Researcher: What surface of the target, GMP synthase (glutamine-hydrolyzing), does this 73-residue minibinder cover?

The target sequence is MERKKCVLIGEVAAEKVKIVQEADAIYREEVAKAGVEGLGQYFAALTNMRSVGVMGDGRNYDYAIALRAVMTSDFMTAESAQLPWEVLQKTTSRIVNEVKGVNRVLYDCTGKPPATIEWE

The starting binder is DDDDVEVEIVVDPDYNVALVTVRRDDGSENEMLIMMPRGSKVTLQIIVDGRVVFDVVIEHDLNNEFEVEVTDN

Computed backbone of the complex, before any changes:
Amino acid sequence: MERKKCVLIGEVAAEKVKIVQEADAIYREEVAKAGVEGLGQYFAALTNMRSVGVMGDGRNYDYAIALRAVMTSDFMTAESAQLPWEVLQKTTSRIVNEVKGVNRVLYDCTGKPPATIEWE
Amino acid sequence: DDDDVEVEIVVDPDYNVALVTVRRDDGSENEMLIMMPRGSKVTLQIIVDGRVVFDVVIEHDLNNEFEVEVTDN
Repeated sequence: MERKKCVLIGEVAAEKVKIVQEADAIYREEVAKAGVEGLGQYFAALTNMRSVGVMGDGRNYDYAIALRAVMTSDFMTAESAQLPWEVLQKTTSRIVNEVKGVNRVLYDCTGKPPATIEWE
Repeated sequence: DDDDVEVEIVVDPDYNVALVTVRRDDGSENEMLIMMPRGSKVTLQIIVDGRVVFDVVIEHDLNNEFEVEVTDN
């Protein structure tokens, strides 16, 4: 088995940056409007998960946004925040309708440890 | 041996993002672009075939510098 790693400082594709920044801004706005307190870190992430519609030779690029929020805790643990459902619903509706190219929003319920994201 | 796995992490402090890309020798590629404003820290695991292959920690500090740690398992 060979495992390779590479860490770079560089530019990320501008269209993907715009998507994730717009989604994150909506998320932070709705959290602030609802007055949710006790949050530690929260952020949006853009995944390459998509639903593919197949008609003729056409393809669809529909991205998923993953939302994450953790409660602060002691040095050893962080729990996924129980955001009010209404905040999640409004955030999802706004992201899907206002951020071009996003058709799905996910909330990451994973605690710490371990990781927040799994790859396969 | 298991399949070869490559992780590439690109950080962009001007836009507060980190891009995590995982490539396998079967041509598959998975990526996640994460909003990481200053003062944020993300911990993630890269899991292949049910096993943790990498543990990744990404931190964007208050001095607008990224630190990335990738640990093999």

Modeller: It covers the edges of several strands and one face of a helix. Binder strand 1 pairs with the target's N-terminal strand, strand 3 runs along target Ala44 to Asn48 beside the helix, and strand 4 meets the target's C-terminal strand. All structures and outcomes here come from computer prediction, with nothing measured at the bench.

Researcher: Take the mutation D2L. Binder Asp2 sits in a loop, against target Met1.

Modeller: The variant is predicted to bind about as well as the start, so it is not kept. Leucine finds no lasting contact, which suggests that touching the target here matters little.

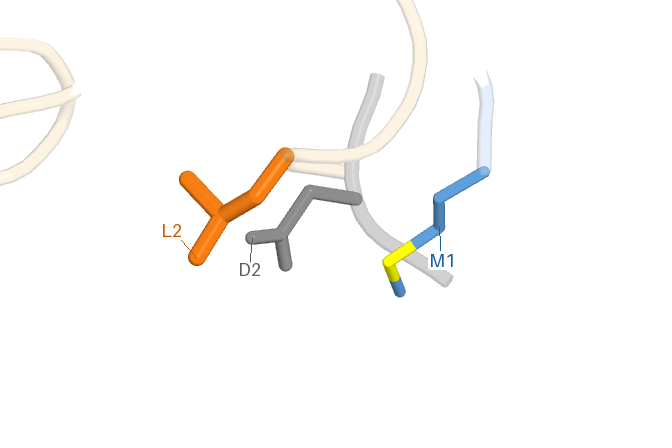
D2L beside target Met1, with the old side chain gray, the new one orange and the target blue. Dashes in these pictures mark polar contacts in a single prediction; only those that persist from model to model count as bonds in the text.

Researcher: What about I34Y? In strand 3, binder Ile34 rests on target Phe43 and Ala45.

Modeller: It is predicted to bind better and becomes the best design so far. Tyrosine keeps both partners, while binder Met32 loses target Ile117. A broad aromatic ring may cover this hydrophobic patch more fully.

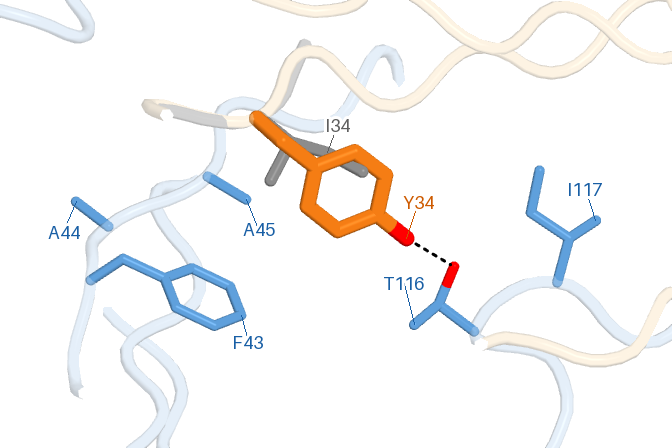
I34Y with target Phe43, Ala45 and Ile117.

Researcher: V68P replaces a strand 6 valine that touches target Val7.

Modeller: That is predicted to destabilize the complex greatly. Proline retains the contact, but binder Val5 loses backbone hydrogen bonds to the target, and binder Val42 leaves target Phe43. Proline lacks an amide hydrogen and probably distorts the sheet, despite some new contacts along strand 1.

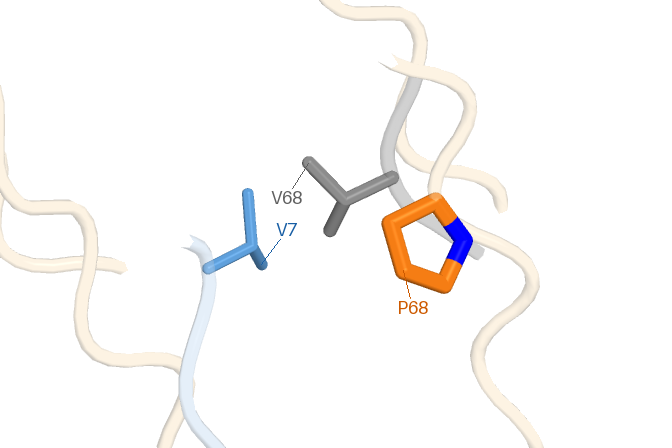
V68P beside target Val7.

Researcher: How do I9E, E29L and L33Q fare together? Binder Ile9 pairs with target Cys6 and Leu8, and the backbone of binder Glu29 bonds to target Asn48. Binder Leu33 nestles among target Val12, Lys16, Val20 and Leu46.

Modeller: Predicted binding is far worse, and the binder cannot be placed reliably. A polar glutamine in that largely hydrophobic pocket is a plausible cause, but the trial cannot separate the mutations.

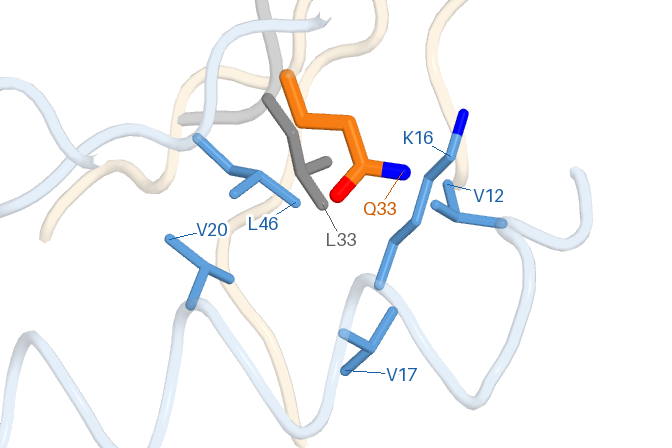
L33Q laid onto the earlier design's pose, among target Val12, Lys16, Val20 and Leu46.

Researcher: And F54N, where the strand 5 phenylalanine leans on target Arg3?

Modeller: Predicted binding hardly changes, so the I34Y design stays. Asparagine only grazes target Lys5, and binder Val5 loses its backbone bonds to target Glu2 and Lys4. Neither the ring nor that end of the pairing seems essential.

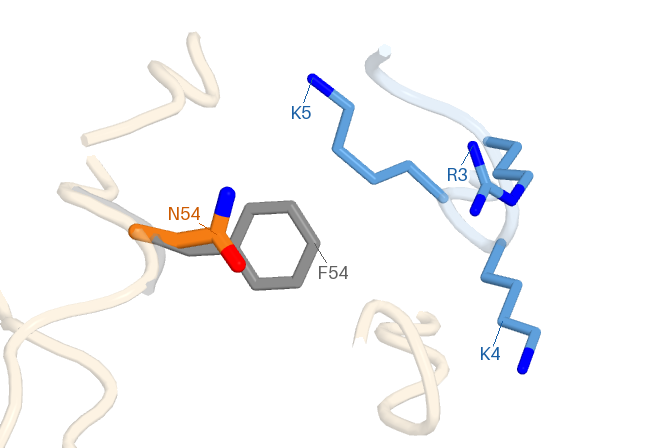
F54N with target Arg3, Lys4 and Lys5.

Researcher: M35F changes a strand 3 methionine that lies against target Gln21 and Asp24 and pairs with target Ala44.

Modeller: This variant is predicted to bind far worse. Phenylalanine preserves those contacts and adds target Val20, so the contacts don't explain it. A rigid ring may fit poorly against the helix.

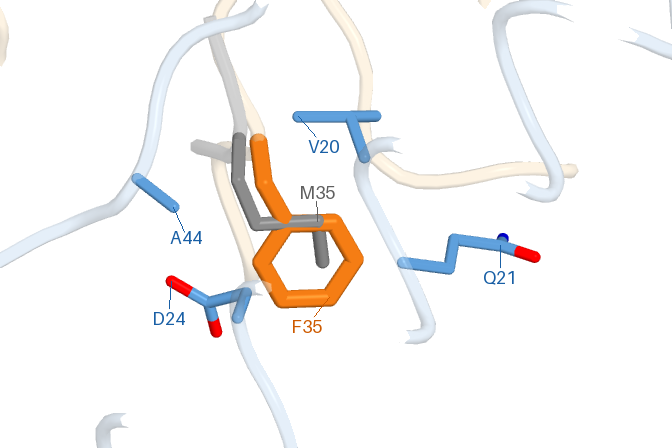
M35F with target Val20, Gln21, Asp24 and Ala44.

Researcher: Consider Y15W, V22E and V70D. Binder Tyr15, in a loop, meets target Val17 and Gln21; binder Val22 touches target Trp119; binder Val70 contacts target Lys5.

Modeller: Together they are predicted to destabilize the complex. Tryptophan keeps tyrosine's contacts, aspartate trades a backbone hydrogen bond for a salt bridge to target Lys5, and glutamate loses target Trp119. That lost hydrophobic contact may contribute, though no mutation is isolated.

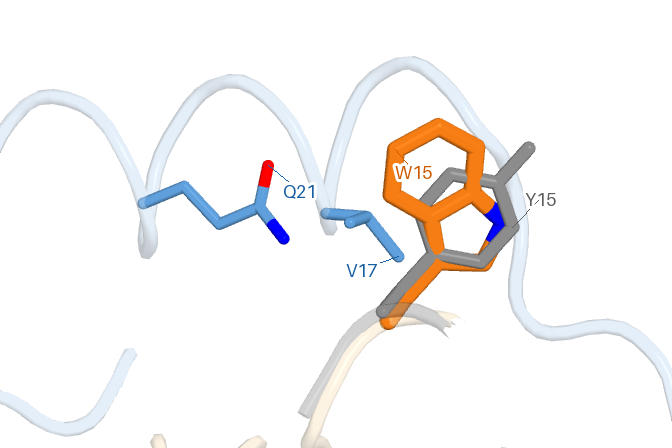
Y15W with target Val17 and Gln21.

Researcher: What does I47Y do? In strand 4, binder Ile47 pairs with the backbone of target Trp119.

Modeller: It is predicted to stabilize the complex and joins I34Y in the best design so far. Tyrosine holds the pairing and also lies against target Glu118, probably helped by its longer reach.

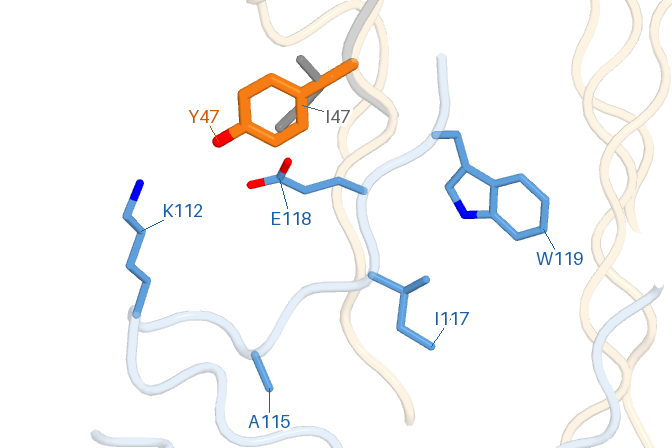
I47Y with target Ile117, Glu118 and Trp119.

Researcher: D3L alters a loop aspartate that just brushes target Met1 and Glu2.

Modeller: The prediction is essentially unchanged, and the mutation is set aside. Leucine merely skims target Met1, so this position appears peripheral.

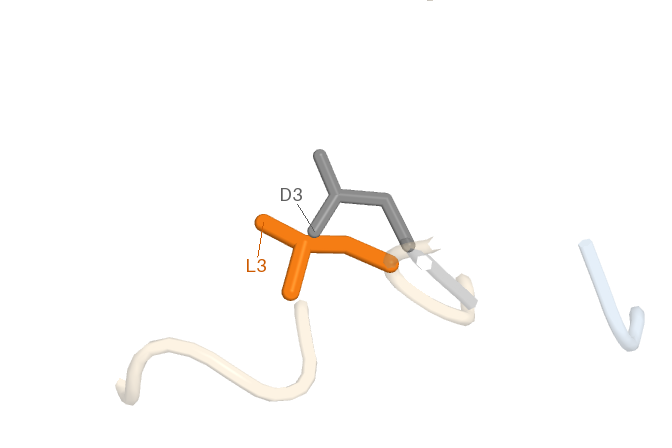
D3L, with no target residue near enough to draw.

Researcher: And D72N? In strand 6, binder Asp72 forms a salt bridge with target Lys5.

Modeller: It is predicted to bind worse. Asparagine touches target Arg3 instead, and binder Val53 loses target Met1. Since the two side chains are similar in size, the missing charge is the likely cause.

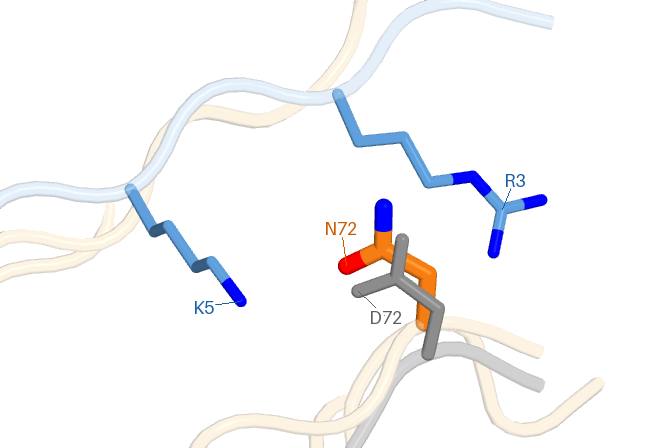
D72N with target Arg3 and Lys5.

Researcher: M32F, L33F and M35N all fall in strand 3. Binder Met32 touches target Ala45, Thr47 and Trp119, while binder Leu33 fills its pocket and Met35 meets the helix.

Modeller: The combination is predicted to bind much worse. Binder Phe32 exchanges target Ala45 for Ile117, binder Phe33 adds target Val17, and binder Asn35 hydrogen-bonds to target Gln21 and Asp24. Crowding by the rings or the cost of burying an amide could be responsible.

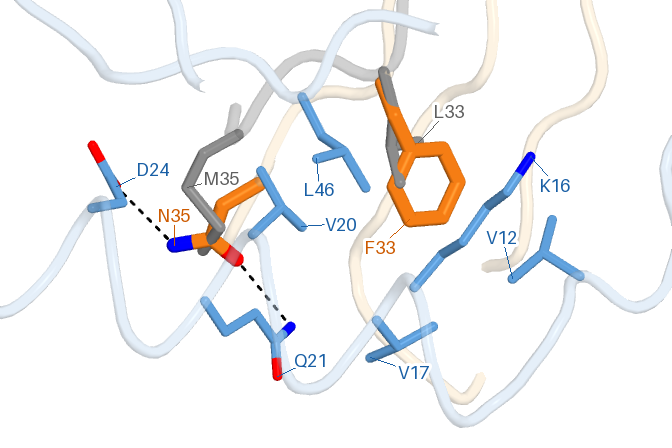
L33F and M35N with target Val12, Val20, Gln21, Asp24 and Leu46.

Researcher: What of E31H? Binder Glu31, also in strand 3, makes a salt bridge to target Lys16 and backbone bonds to target Asn48.

Modeller: The change is predicted to destabilize the complex. Histidine still bonds to target Asn48, but the salt bridge disappears, suggesting that the lysine favors an acidic partner.

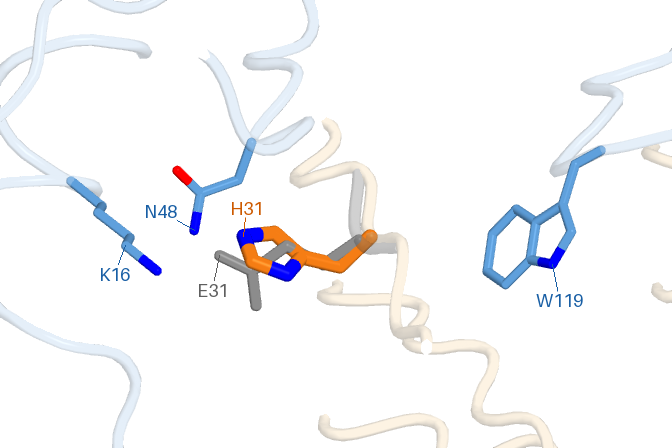
E31H with target Lys16, Asn48 and Trp119.

Researcher: I9V trims the strand 1 isoleucine whose backbone pairs with target Cys6 and Leu8.

Modeller: With valine, the design is predicted to bind worse. The pairing survives, so the contacts offer no explanation. Perhaps the extra carbon supports the binder's own packing.

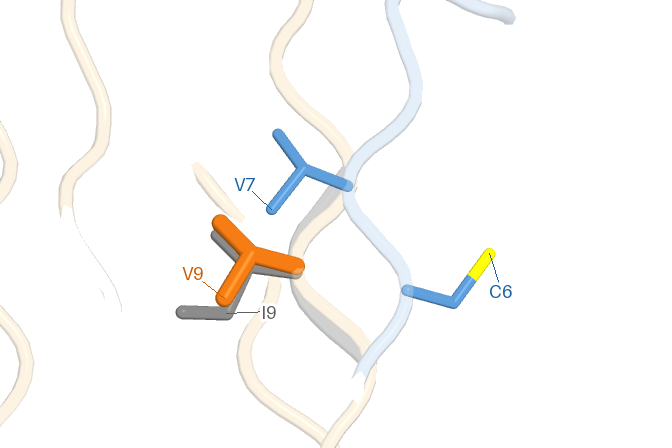
I9V with target Cys6 and Val7.

Researcher: How about V10Y, M35Y and V53Q? Binder Val10 touches target Leu8 and Gly10, binder Met35 touches target Gln21 and Asp24, and binder Val53 meets target Met1 and Arg3.

Modeller: They are predicted to destabilize the complex severely, leaving no trustworthy arrangement to inspect. A ring against the helix echoes M35F, although either other mutation could contribute.

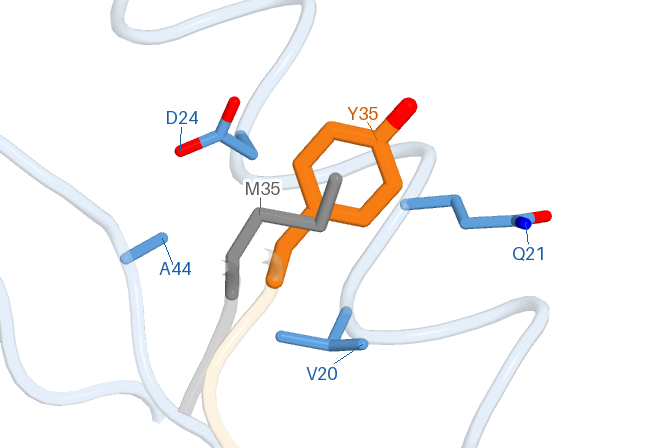
M35Y with target Val20, Gln21, Asp24 and Ala44.

Researcher: G39D replaces a strand 4 glycine that scarcely reaches target Gln41.

Modeller: Predicted binding stays level, and glycine is retained. Aspartate has no consistent target partner and may simply face solvent.

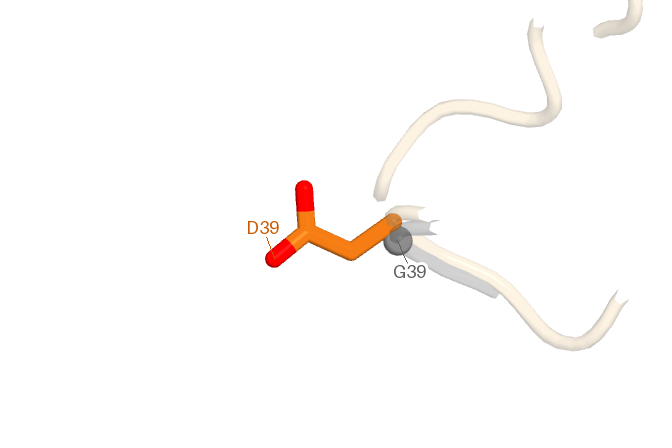
G39D, with no target residue within drawing range.

Researcher: Take E31R, L44Q and V53F. Binder Glu31 bridges to target Lys16, binder Leu44 grazes target Ala115 and Trp119, and binder Val53 contacts target Met1 and Arg3.

Modeller: This set is predicted to bind far worse. Arginine puts a positive charge beside target Lys16, glutamine makes only faint contacts, and phenylalanine rests on target Arg3 without the former hydrogen bond. Charge repulsion would fit the E31H result, but its share is unknown.

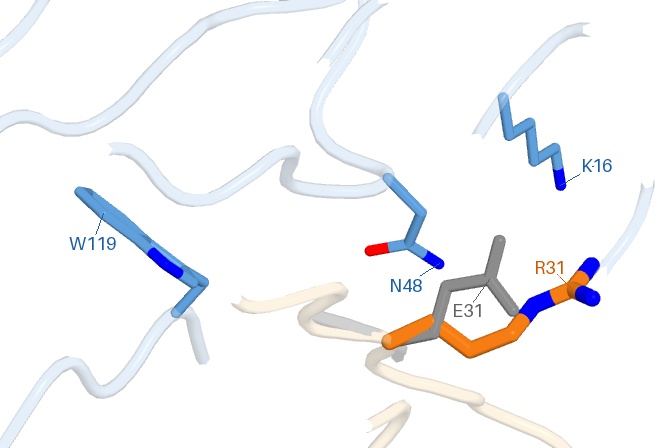
E31R with target Lys16, Asn48 and Trp119.

Researcher: What does M35F do with I47Y present? The methionine still lies against target Gln21 and Asp24.

Modeller: Again it is predicted to destabilize the complex greatly. Phenylalanine keeps the same partners, while binder Asp4 and Glu31 lose hydrogen bonding to the target. The ring may shift how the binder sits.

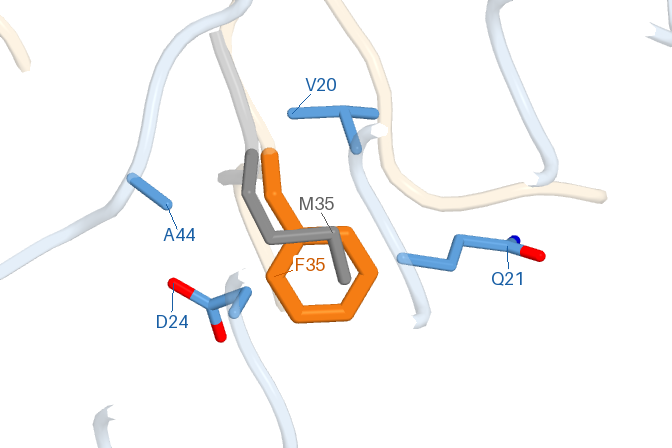
M35F beside target Val20, Gln21, Asp24 and Ala44.

Researcher: And D3L, M35A and S40T? Binder Asp3 brushes target Met1 and Glu2, binder Met35 meets the helix, and binder Ser40, in strand 4, skims target Gln41.

Modeller: The trio is predicted to bind better and enters the best design so far. Alanine touches target Val20 and Asp24 and still pairs with target Ala44, threonine reaches target Phe43, and leucine stays peripheral. D3L alone is neutral, so a closer fit at the helix or the threonine contact may explain the gain, though neither is isolated.

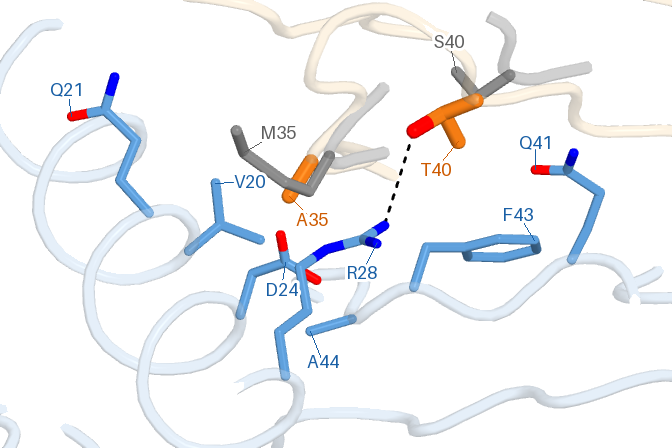
M35A and S40T with target Val20, Asp24, Gln41, Phe43 and Ala44.

Researcher: What about D2M? Binder Asp2 now touches target Met1 and hydrogen-bonds to its backbone.

Modeller: It is predicted to bind about equally well and is not adopted. Methionine keeps the touch without the bond, again suggesting a tolerant loop.

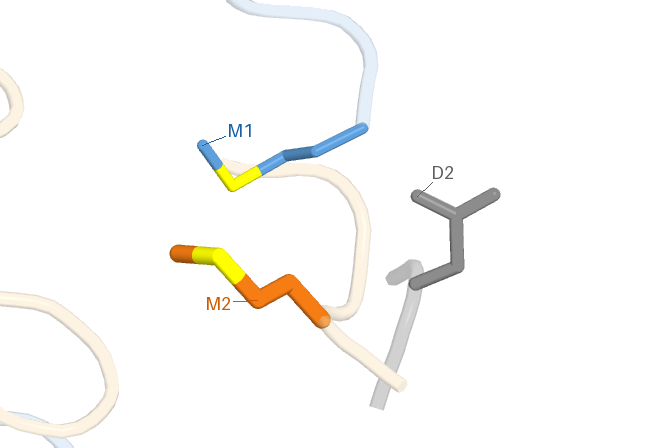
D2M beside target Met1.

Researcher: Which design is best overall?

Modeller: The one carrying D3L, I34Y, M35A, S40T and I47Y. It is predicted to bind far better than the start, with a confidently modelled interface.

Its sequence is DDLDVEVEIVVDPDYNVALVTVRRDDGSENEMLYAMPRGTKVTLQIYVDGRVVFDVVIEHDLNNEFEVEVTDN

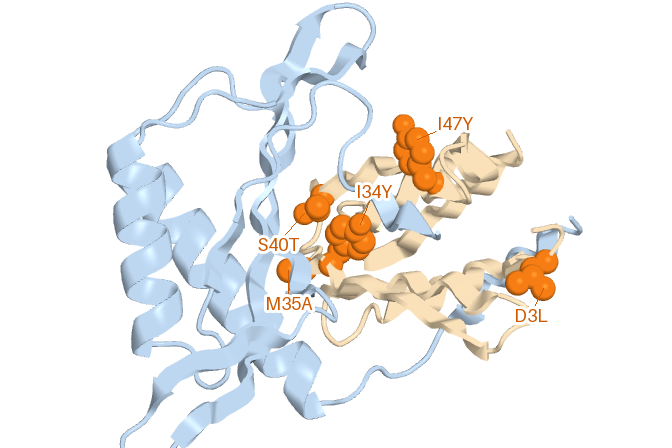
The whole final complex, with the target pale blue, the binder pale orange and side chains that differ from the start as orange spheres.

Researcher: What does this target want from a binder?

Modeller: The predictions favor backbone pairing through binder strands 1, 3 and 4, with isoleucine over valine at position 9. They favor tyrosine at binder position 34, over target Phe43 and Ala45, and at 47, beside target Glu118. Acidic side chains at binder positions 31 and 72 suit target Lys16 and Lys5. Leucine at 33, alanine at 35 and threonine at 40 also look favorable in the binder, though that evidence comes from combined mutations.

They disfavor a bulky ring at binder position 35, proline at 68, loss of either salt bridge and, less certainly, polar replacements at hydrophobic contacts. The single mutations at binder positions 2, 3, 39 and 54 make little predicted difference.